# Side-chain changes in a minibinder against HigB

The target is the bacterial endoribonuclease HigB: MEVRLSDMELRFKSKGLKCLYDGEPGGVPSEMVGKLKKLLFALENAETLEQLRKFPGWKLHPLKGGSKDWWSLTVTGNWRLVFRYHEGTNTATGLDLIDYH

The starting minibinder is: MSKKLRKTIEEQAKAGFLSKKHADLIIEALDPATLADPKEFRKATKDMKVKDPKAAEKLIKALMKDYDKEKNVKKKIILMKFVLKFVEILLKQ

In silico complex, binder last:
């Protein structure tokens, strides 16, 4: 039995994002595939969420409005990759792709 | 490894901002002959330091450019792990 050495565990709400993570891009807008792949790849290789804070265009920030465990990364335009982060287990849950108009 | 990334690594090492040991580690980890085991990556980079924040920023930028062009999955993992490691180092300064 091999020990998993992925630094952050990812759990998905969006089926399209899960499929993209598994190598099937058809469930997300095609123009976002490259950026989403990069964001998901960075997340799964991160030892802490803070490691993504220094990417200016990614605009990592907590979501306002009552849920202090939720975070946002900019995909393109008004589209955001959102997730709840669990520091104790280094796990991102509820990964979803949201259009903020 | 691109010529740009190699030059960036060597310049930071010559300037004393990145140790020769760690510069060689990055170069060797991206060579086809050496496979970076994630467990070994954590072990090998545990004491990694960069003495100048701008050096870390230059390394991050160069590594990310190579990541964007790289097609080999194992090399993409190694490149991203070094990017994230230098971000971690930058945040501690």
């Amino acid at each position: 039995m091999e020990v998993r050495l992925s630094d952050m565990e990812l759990r998905f709400k969006s089926k399209g994002l899960k499929c993209l993570y598994d190598g099937e891009p058809g469930g997300v807008p095609s123009e976002m595939v490259g950026k989403l792949k990069k964001l998901l790849f960075a997340l799964e290789n991160a030892e802490t969420l803070e490691q993504l804070r220094k990417f200016p265009g990614w605009k990592l920030h907590p979501l306002k409005g009552g849920s202090k465990d939720w975070w946002s990364l900019t995909v393109t335009g008004n589209w955001r990759l959102v997730f709840r982060y669990h520091e104790g287990t280094n796990t991102a849950t509820g990964l979803d792709l949201i259009d903020y108009h | 490894m691109s010529k740009k990334l190699r030059k960036t690594i060597e310049e930071q090492a010559k300037a004393g901002f990145l140790s020769k040991k760690h510069a060689d580690l990055i170069i060797e980890a991206l060579d086809p002959a050496t496979l970076a085991d994630p467990k070994e990556f954590r072990k090998a980079t545990k004491d990694m330091k960069v003495k100048d924040p701008k050096a870390a920023e230059k390394l991050i930028k160069a590594l990310m450019k190579d990541y964007d062009k790289e097609k080999n999955v194992k090399k993409k993992i190694i490149l991203m792990k070094f990017v994230l490691k230098f971000v971690e180092i930058l945040l501690k300064q």

All structures here are generated by a model, and every effect on binding is predicted by scoring those interfaces rather than measured.

## Step 1: lysine 81 to glycine

The binder's Lys81, in helix 5, forms a salt bridge with HigB's Asp7 and rests against its Asn45. What happens when it becomes glycine?

The variant is inferior by the score, so the starting design remains the reference, the best design so far. No reliable bound arrangement emerges. Glycine removes the charge pair and tends to loosen helices, and either could contribute.

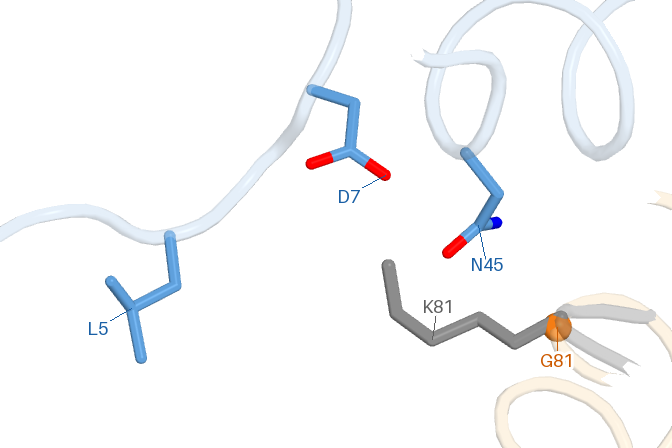
Lysine 81 to glycine, overlaid on the reference pose, with the old side chain gray, the new residue orange and target Leu5, Asp7 and Asn45 blue. The close-ups each come from a single predicted structure, whose polar contacts are dashed; the text goes by what most predictions agree on, which may be fewer bonds.

## Step 2: lysine 81 to histidine

How does histidine fare in place of the same lysine, beside the target's Asp7 and Asn45?

By the score it is inferior, and the reference stands. The binder's placement is again uncertain. Histidine is shorter than lysine and mostly uncharged at neutral pH, so it is probably a poor partner for the aspartate.

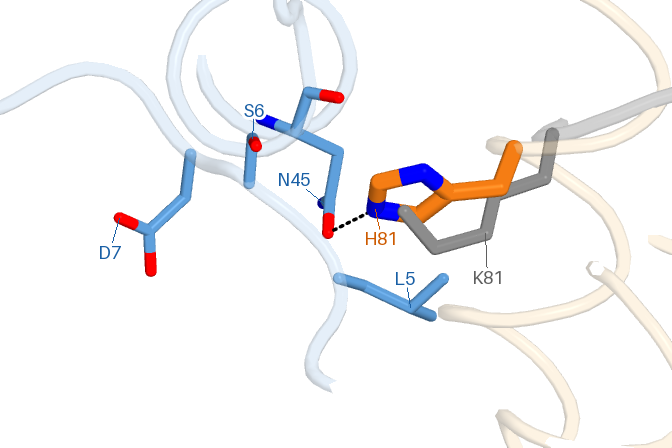
Lysine 81 to histidine, with target Leu5, Ser6, Asp7 and Asn45.

## Step 3: tyrosine 67 to arginine

In binder helix 4, Tyr67 lies against the target's Lys38 and Phe41. What does arginine do here?

This change is far inferior by the score and is dropped. The model cannot place the variant with confidence. An aromatic ring plausibly suits both the phenylalanine and the lysine's hydrocarbon stem, whereas arginine would bring a second positive charge close to Lys38.

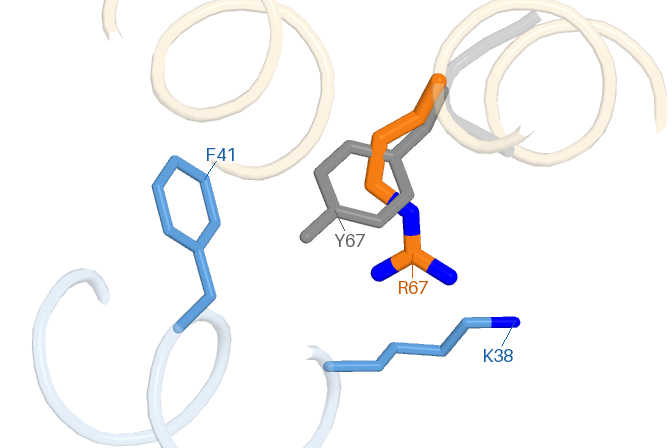
Tyrosine 67 to arginine, overlaid on the reference pose, with target Lys38 and Phe41.

## Step 4: leucine 90 to aspartate

Leu90, in binder helix 5, makes no consistent contact with HigB. Does turning it into aspartate matter?

The score is essentially unchanged, and leucine stays. Asp90 finds no regular partner on the target either, which may be why such different chemistry is tolerated.

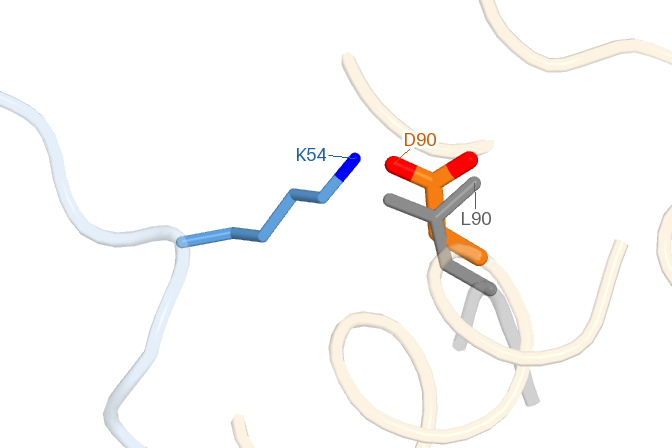
Leucine 90 to aspartate, with target Lys54.

## Step 5: arginine 42 to methionine

From binder helix 3, Arg42 leans on the target's Glu47 and forms a salt bridge with it. What follows if methionine takes over?

The two designs are about level by the score, so the reference keeps arginine. Met42 has no lasting contact with HigB, suggesting that this salt bridge adds little, perhaps because water competes for both charges.

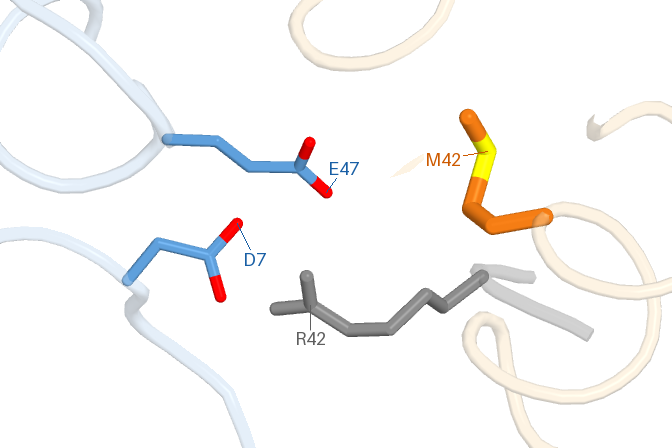
Arginine 42 to methionine, with target Asp7 and Glu47.

## Step 6: leucine 84 to valine

Leu84, in binder helix 5, nestles among HigB's Asn45, Ala46, Gln51 and Phe55, and its backbone hydrogen-bonds to Gln51. How does valine compare?

Valine is far inferior by the score and is set aside. No dependable complex is predicted. Although still hydrophobic, valine is shorter and branches next to the backbone, so it probably underfills this site while also suiting a helix less well.

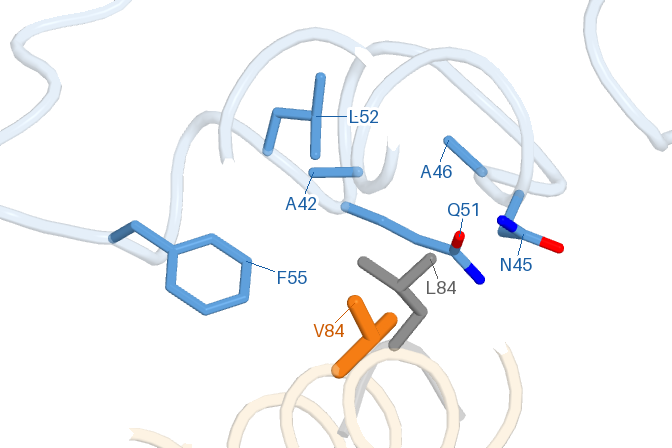
Leucine 84 to valine, with target Asn45, Ala46, Gln51 and Phe55.

## Step 7: leucine 84 to tyrosine

What if tyrosine replaces that leucine among the target's Asn45, Ala46, Gln51 and Phe55?

The result is again far inferior by the score, and Leu84 stays. The docking is unresolved, but the large ring may not fit. Together with valine, this suggests a site selective for size and shape.

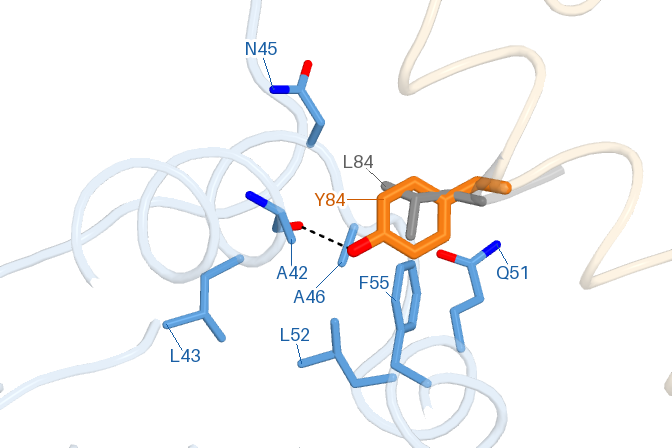
Leucine 84 to tyrosine, with target Ala42, Asn45, Ala46, Gln51, Leu52 and Phe55.

## Step 8: aspartate 68 to histidine

Asp68, in binder helix 4, makes a salt bridge with HigB's Lys38. What is the effect of histidine there?

The score marks the variant as far inferior, and it is not kept. It has no well-defined position on the target. Losing the negative charge opposite Lys38 is the likely cause, so this salt bridge appears more important than the one removed in step 5.

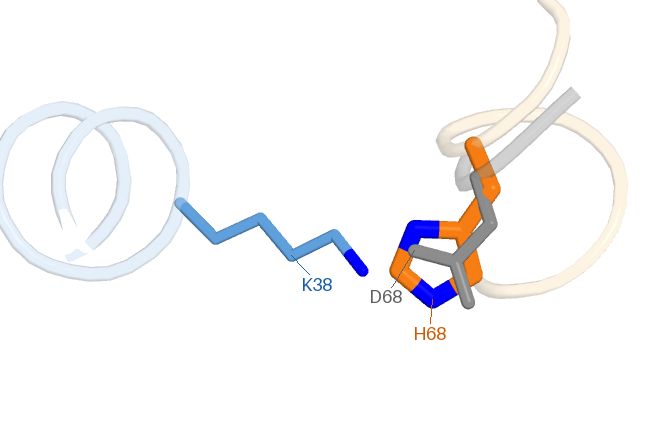
Aspartate 68 to histidine, with target Lys38.

## Step 9: lysine 81 to glutamine

The binder's Lys81 pairs with target Asp7 and touches target Asn45. How does the design respond to glutamine?

It is far inferior by the score, so lysine remains. No trustworthy pose results. Glutamine is long and polar but neutral, and all three replacements point to a need for the positive charge. The contacts do not explain why glutamine costs more than glycine or histidine.

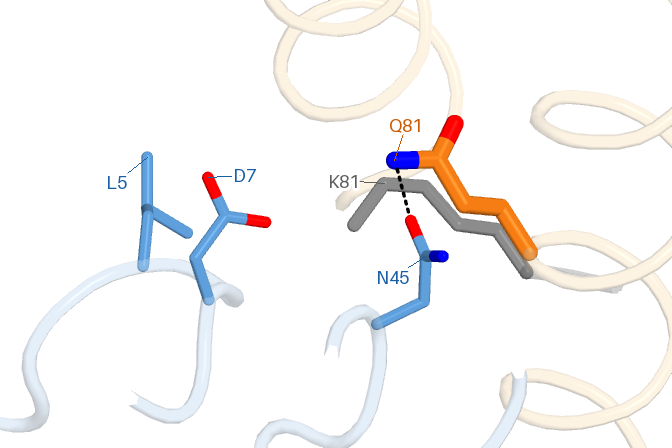
Lysine 81 to glutamine, with target Leu5, Asp7 and Asn45.

## Step 10: valine 87 to glutamate

Val87, in binder helix 5, sits against HigB's Gln51, Lys54 and Phe55. What comes of making it glutamate?

The variant roughly ties with the reference by the score and is not adopted. The binder docks differently, with Glu87 touching the target's Lys38 and forming a salt bridge to it. The tie therefore says little about whether glutamate fits valine's original site.

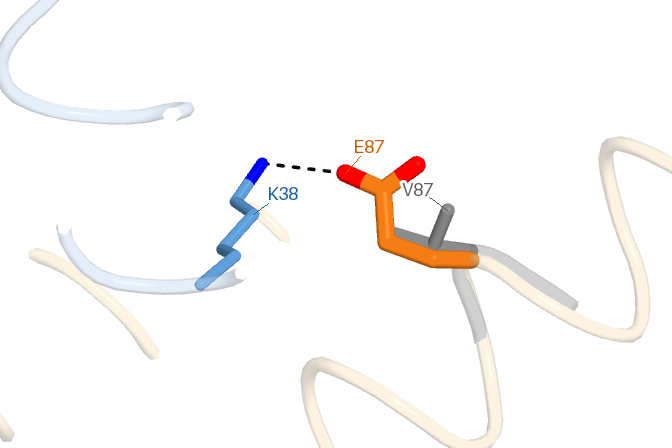
Valine 87 to glutamate, with the reference binder overlaid on the new pose and target Lys38 drawn.

## Step 11: aspartate 37 to serine

Asp37 lies in a binder loop and has no regular contact with HigB. How does serine perform?

Serine is inferior by the score, and aspartate is retained. The predicted complex becomes uncertain, and no lost contact accounts for this. One possibility is that Asp37 steadies the start of the binder's helix 3, as aspartates just before helices often do.

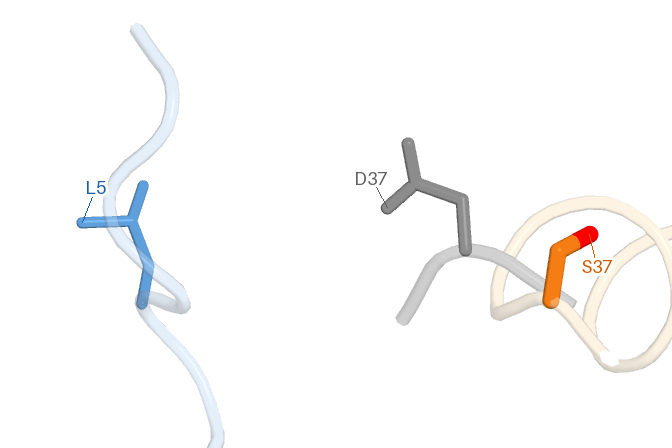
Aspartate 37 to serine, with target Leu5.

## Step 12: lysine 39 to methionine

In binder helix 3, Lys39 touches the target's Leu5. What does exchanging it for methionine bring?

It gives a design far inferior by the score, which is discarded. The model settles on no convincing arrangement. Methionine should be able to lie against a leucine, so that contact offers no explanation, though the lysine's charge might matter indirectly.

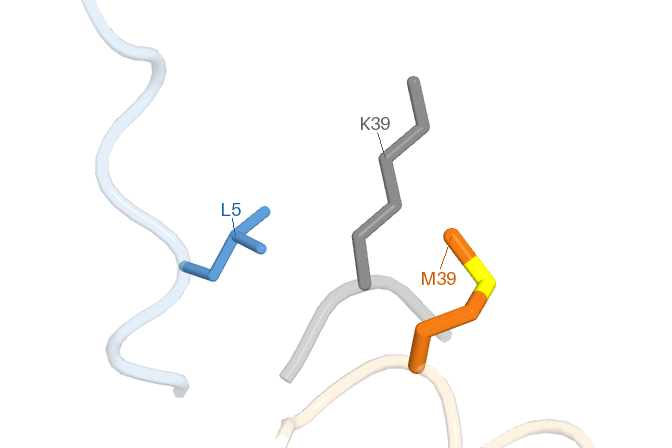
Lysine 39 to methionine, overlaid on the reference pose, with target Leu5.

## Step 13: leucine 91 to alanine

Near the end of binder helix 5, Leu91 rests on HigB's Glu50 and Lys54. What happens with alanine in its place?

The variant is far superior by the score and becomes the reference. Ala91 still touches both residues. Elsewhere, binder Met64 gains contact with target Phe55, binder Leu84 reaches target Ala42, and binder Lys81 hydrogen-bonds to the backbone of target Asn45. The binder's Glu88 also no longer sits close to the like charge of HigB's Glu47. A smaller side chain at this charged edge probably lets the helix settle more snugly.

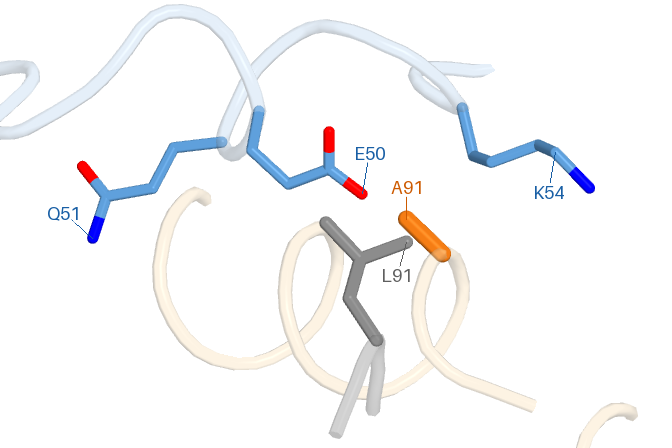
Leucine 91 to alanine, with target Glu50, Gln51 and Lys54.

## Step 14: glutamate 88 to asparagine

In the reference carrying Ala91, Glu88 of helix 5 lies against the target's Gln51. How does asparagine do here?

By the score it is far inferior, so glutamate stays. Asn88 still touches Gln51, but binder Val87 loses its contact with that residue, and binder Ala91 parts from target Glu50. Asparagine is shorter and less favorable in a helix, so it may disturb how this stretch is seated.

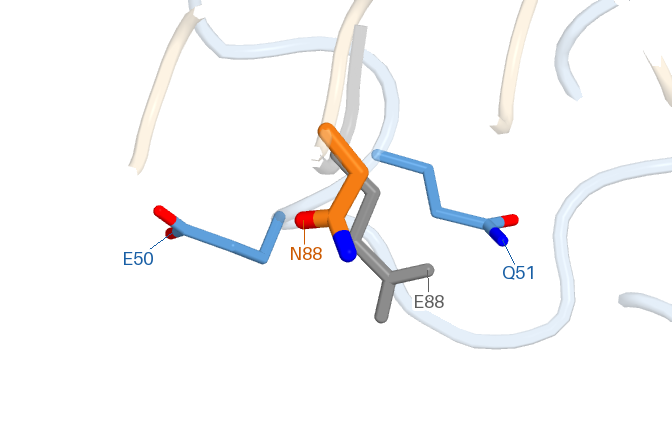
Glutamate 88 to asparagine, with target Glu50 and Gln51.

## Step 15: isoleucine 77 to valine

Ile77, in binder helix 5, contacts HigB's Phe41. Does valine make a difference?

The designs are comparable by the score, and the reference keeps isoleucine. Val77 still meets Phe41, so a slightly smaller branched hydrophobic side chain seems sufficient.

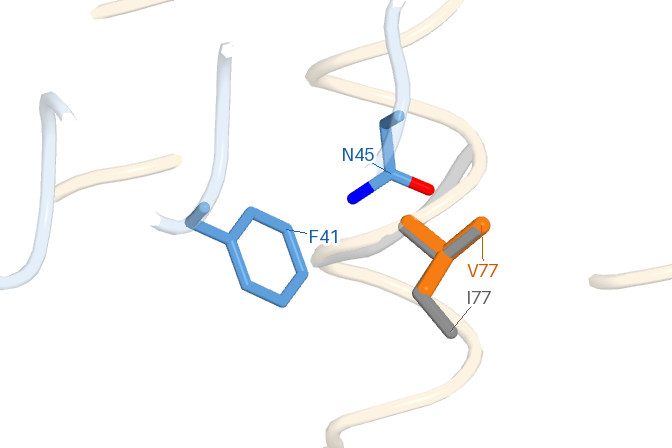
Isoleucine 77 to valine, with target Phe41 and Asn45.

## Step 16: alanine 33 to glycine

Ala33 belongs to a binder loop and has no persistent contact with the target. What results from glycine at this position?

This design is superior by the score and becomes the reference, carrying both Gly33 and Ala91. Gly33 does not engage HigB either, but other contacts shift. Binder Pro38 now touches target Asp7, while binder Arg42 gains a salt bridge to Asp7 and contact with target Glu47.

In exchange, binder Lys81 loses its hydrogen bond to the backbone of target Asn45, and the binder's Leu90 and Ala91 lose contact with HigB's Lys54 and Glu50, respectively. A more flexible loop may let helix 3 adjust toward Asp7.

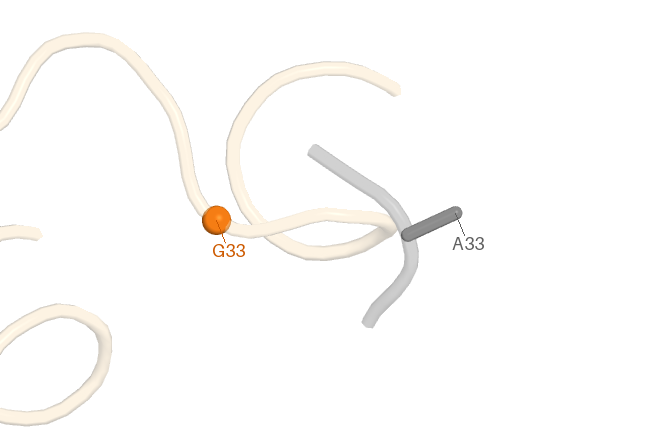
Alanine 33 to glycine, with the earlier binder overlaid on the new pose and no target residue near enough to draw.

## Step 17: valine 73 to glutamate

Val73, in binder helix 5, has no stable partner on HigB. What does glutamate do there?

The score is about the same, and the change is not carried forward. Glu73 only grazes the target's Phe41, so the position is probably too peripheral to count for much.

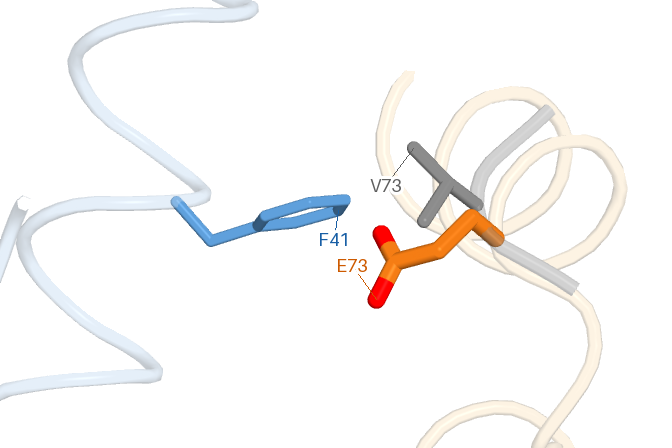
Valine 73 to glutamate, with target Phe41.

## Step 18: leucine 84 to lysine

The binder's Leu84 now sits among HigB's Ala42, Asn45, Ala46, Gln51 and Leu52. How does lysine fare in this spot?

Lysine is far inferior by the score, leaving the reference in place. No reliable binding mode is found. It would probably bury a charge in a largely nonpolar hollow, and like valine and tyrosine it lacks leucine's shape.

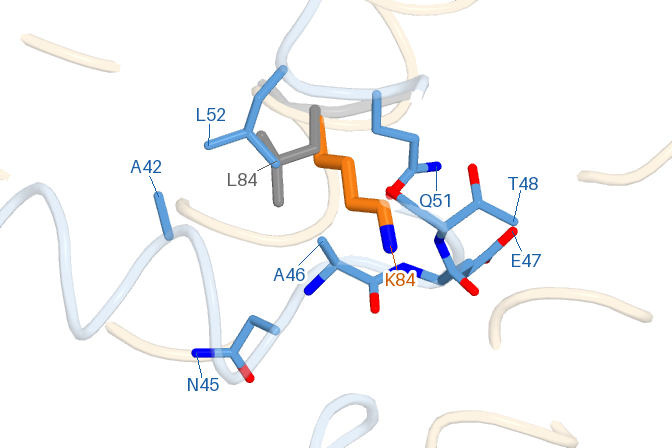
Leucine 84 to lysine, overlaid on the reference pose, with target Ala42, Asn45, Ala46, Gln51 and Leu52.

## The design with alanine 33 to glycine and leucine 91 to alanine

The best design overall carries these two changes, is far superior to the start by the score, and has a confidently predicted interface.

Its sequence is: MSKKLRKTIEEQAKAGFLSKKHADLIIEALDPGTLADPKEFRKATKDMKVKDPKAAEKLIKALMKDYDKEKNVKKKIILMKFVLKFVEILAKQ

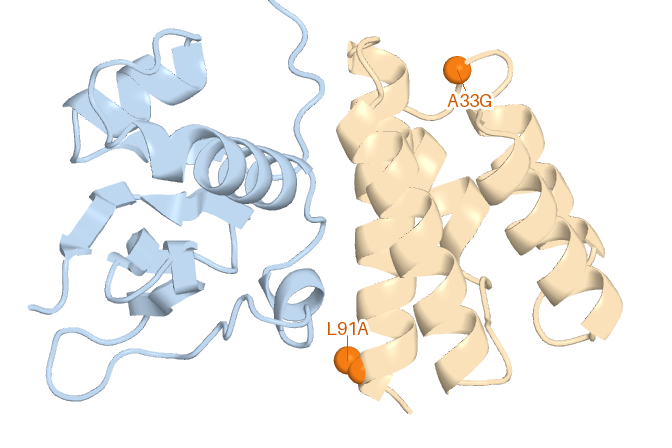
The whole final complex, with HigB pale blue, the binder pale orange and the changed residues, Gly33 and Ala91, as orange spheres.

The predictions favor a hydrophobic face on binder helices 4 and 5. At its center is Leu84, enclosed by HigB's Ala42, Asn45, Ala46, Gln51 and Leu52. The binder's aromatic Tyr67 covers target Lys38 and Phe41, and either isoleucine or valine serves at position 77 against Phe41. The binder's Met64, Met80 and Val83 extend this face, though their individual contributions are untested.

Around that core, the predictions favor negative Asp68 opposite target Lys38 and positive Lys81 opposite target Asp7. They also prefer a small alanine at binder position 91, glycine at loop position 33, and retention of Asp37, Lys39 and Glu88, whose value is not obvious from their own contacts. Binder positions 42, 73 and 90 each tolerate the one replacement tried, although the test at 42 precedes its salt bridge to Asp7.

For predicted binding, the changes to avoid are shrinking, enlarging or charging the binder's Leu84, putting arginine in place of Tyr67, neutralizing Asp68 or Lys81, and placing asparagine at position 88.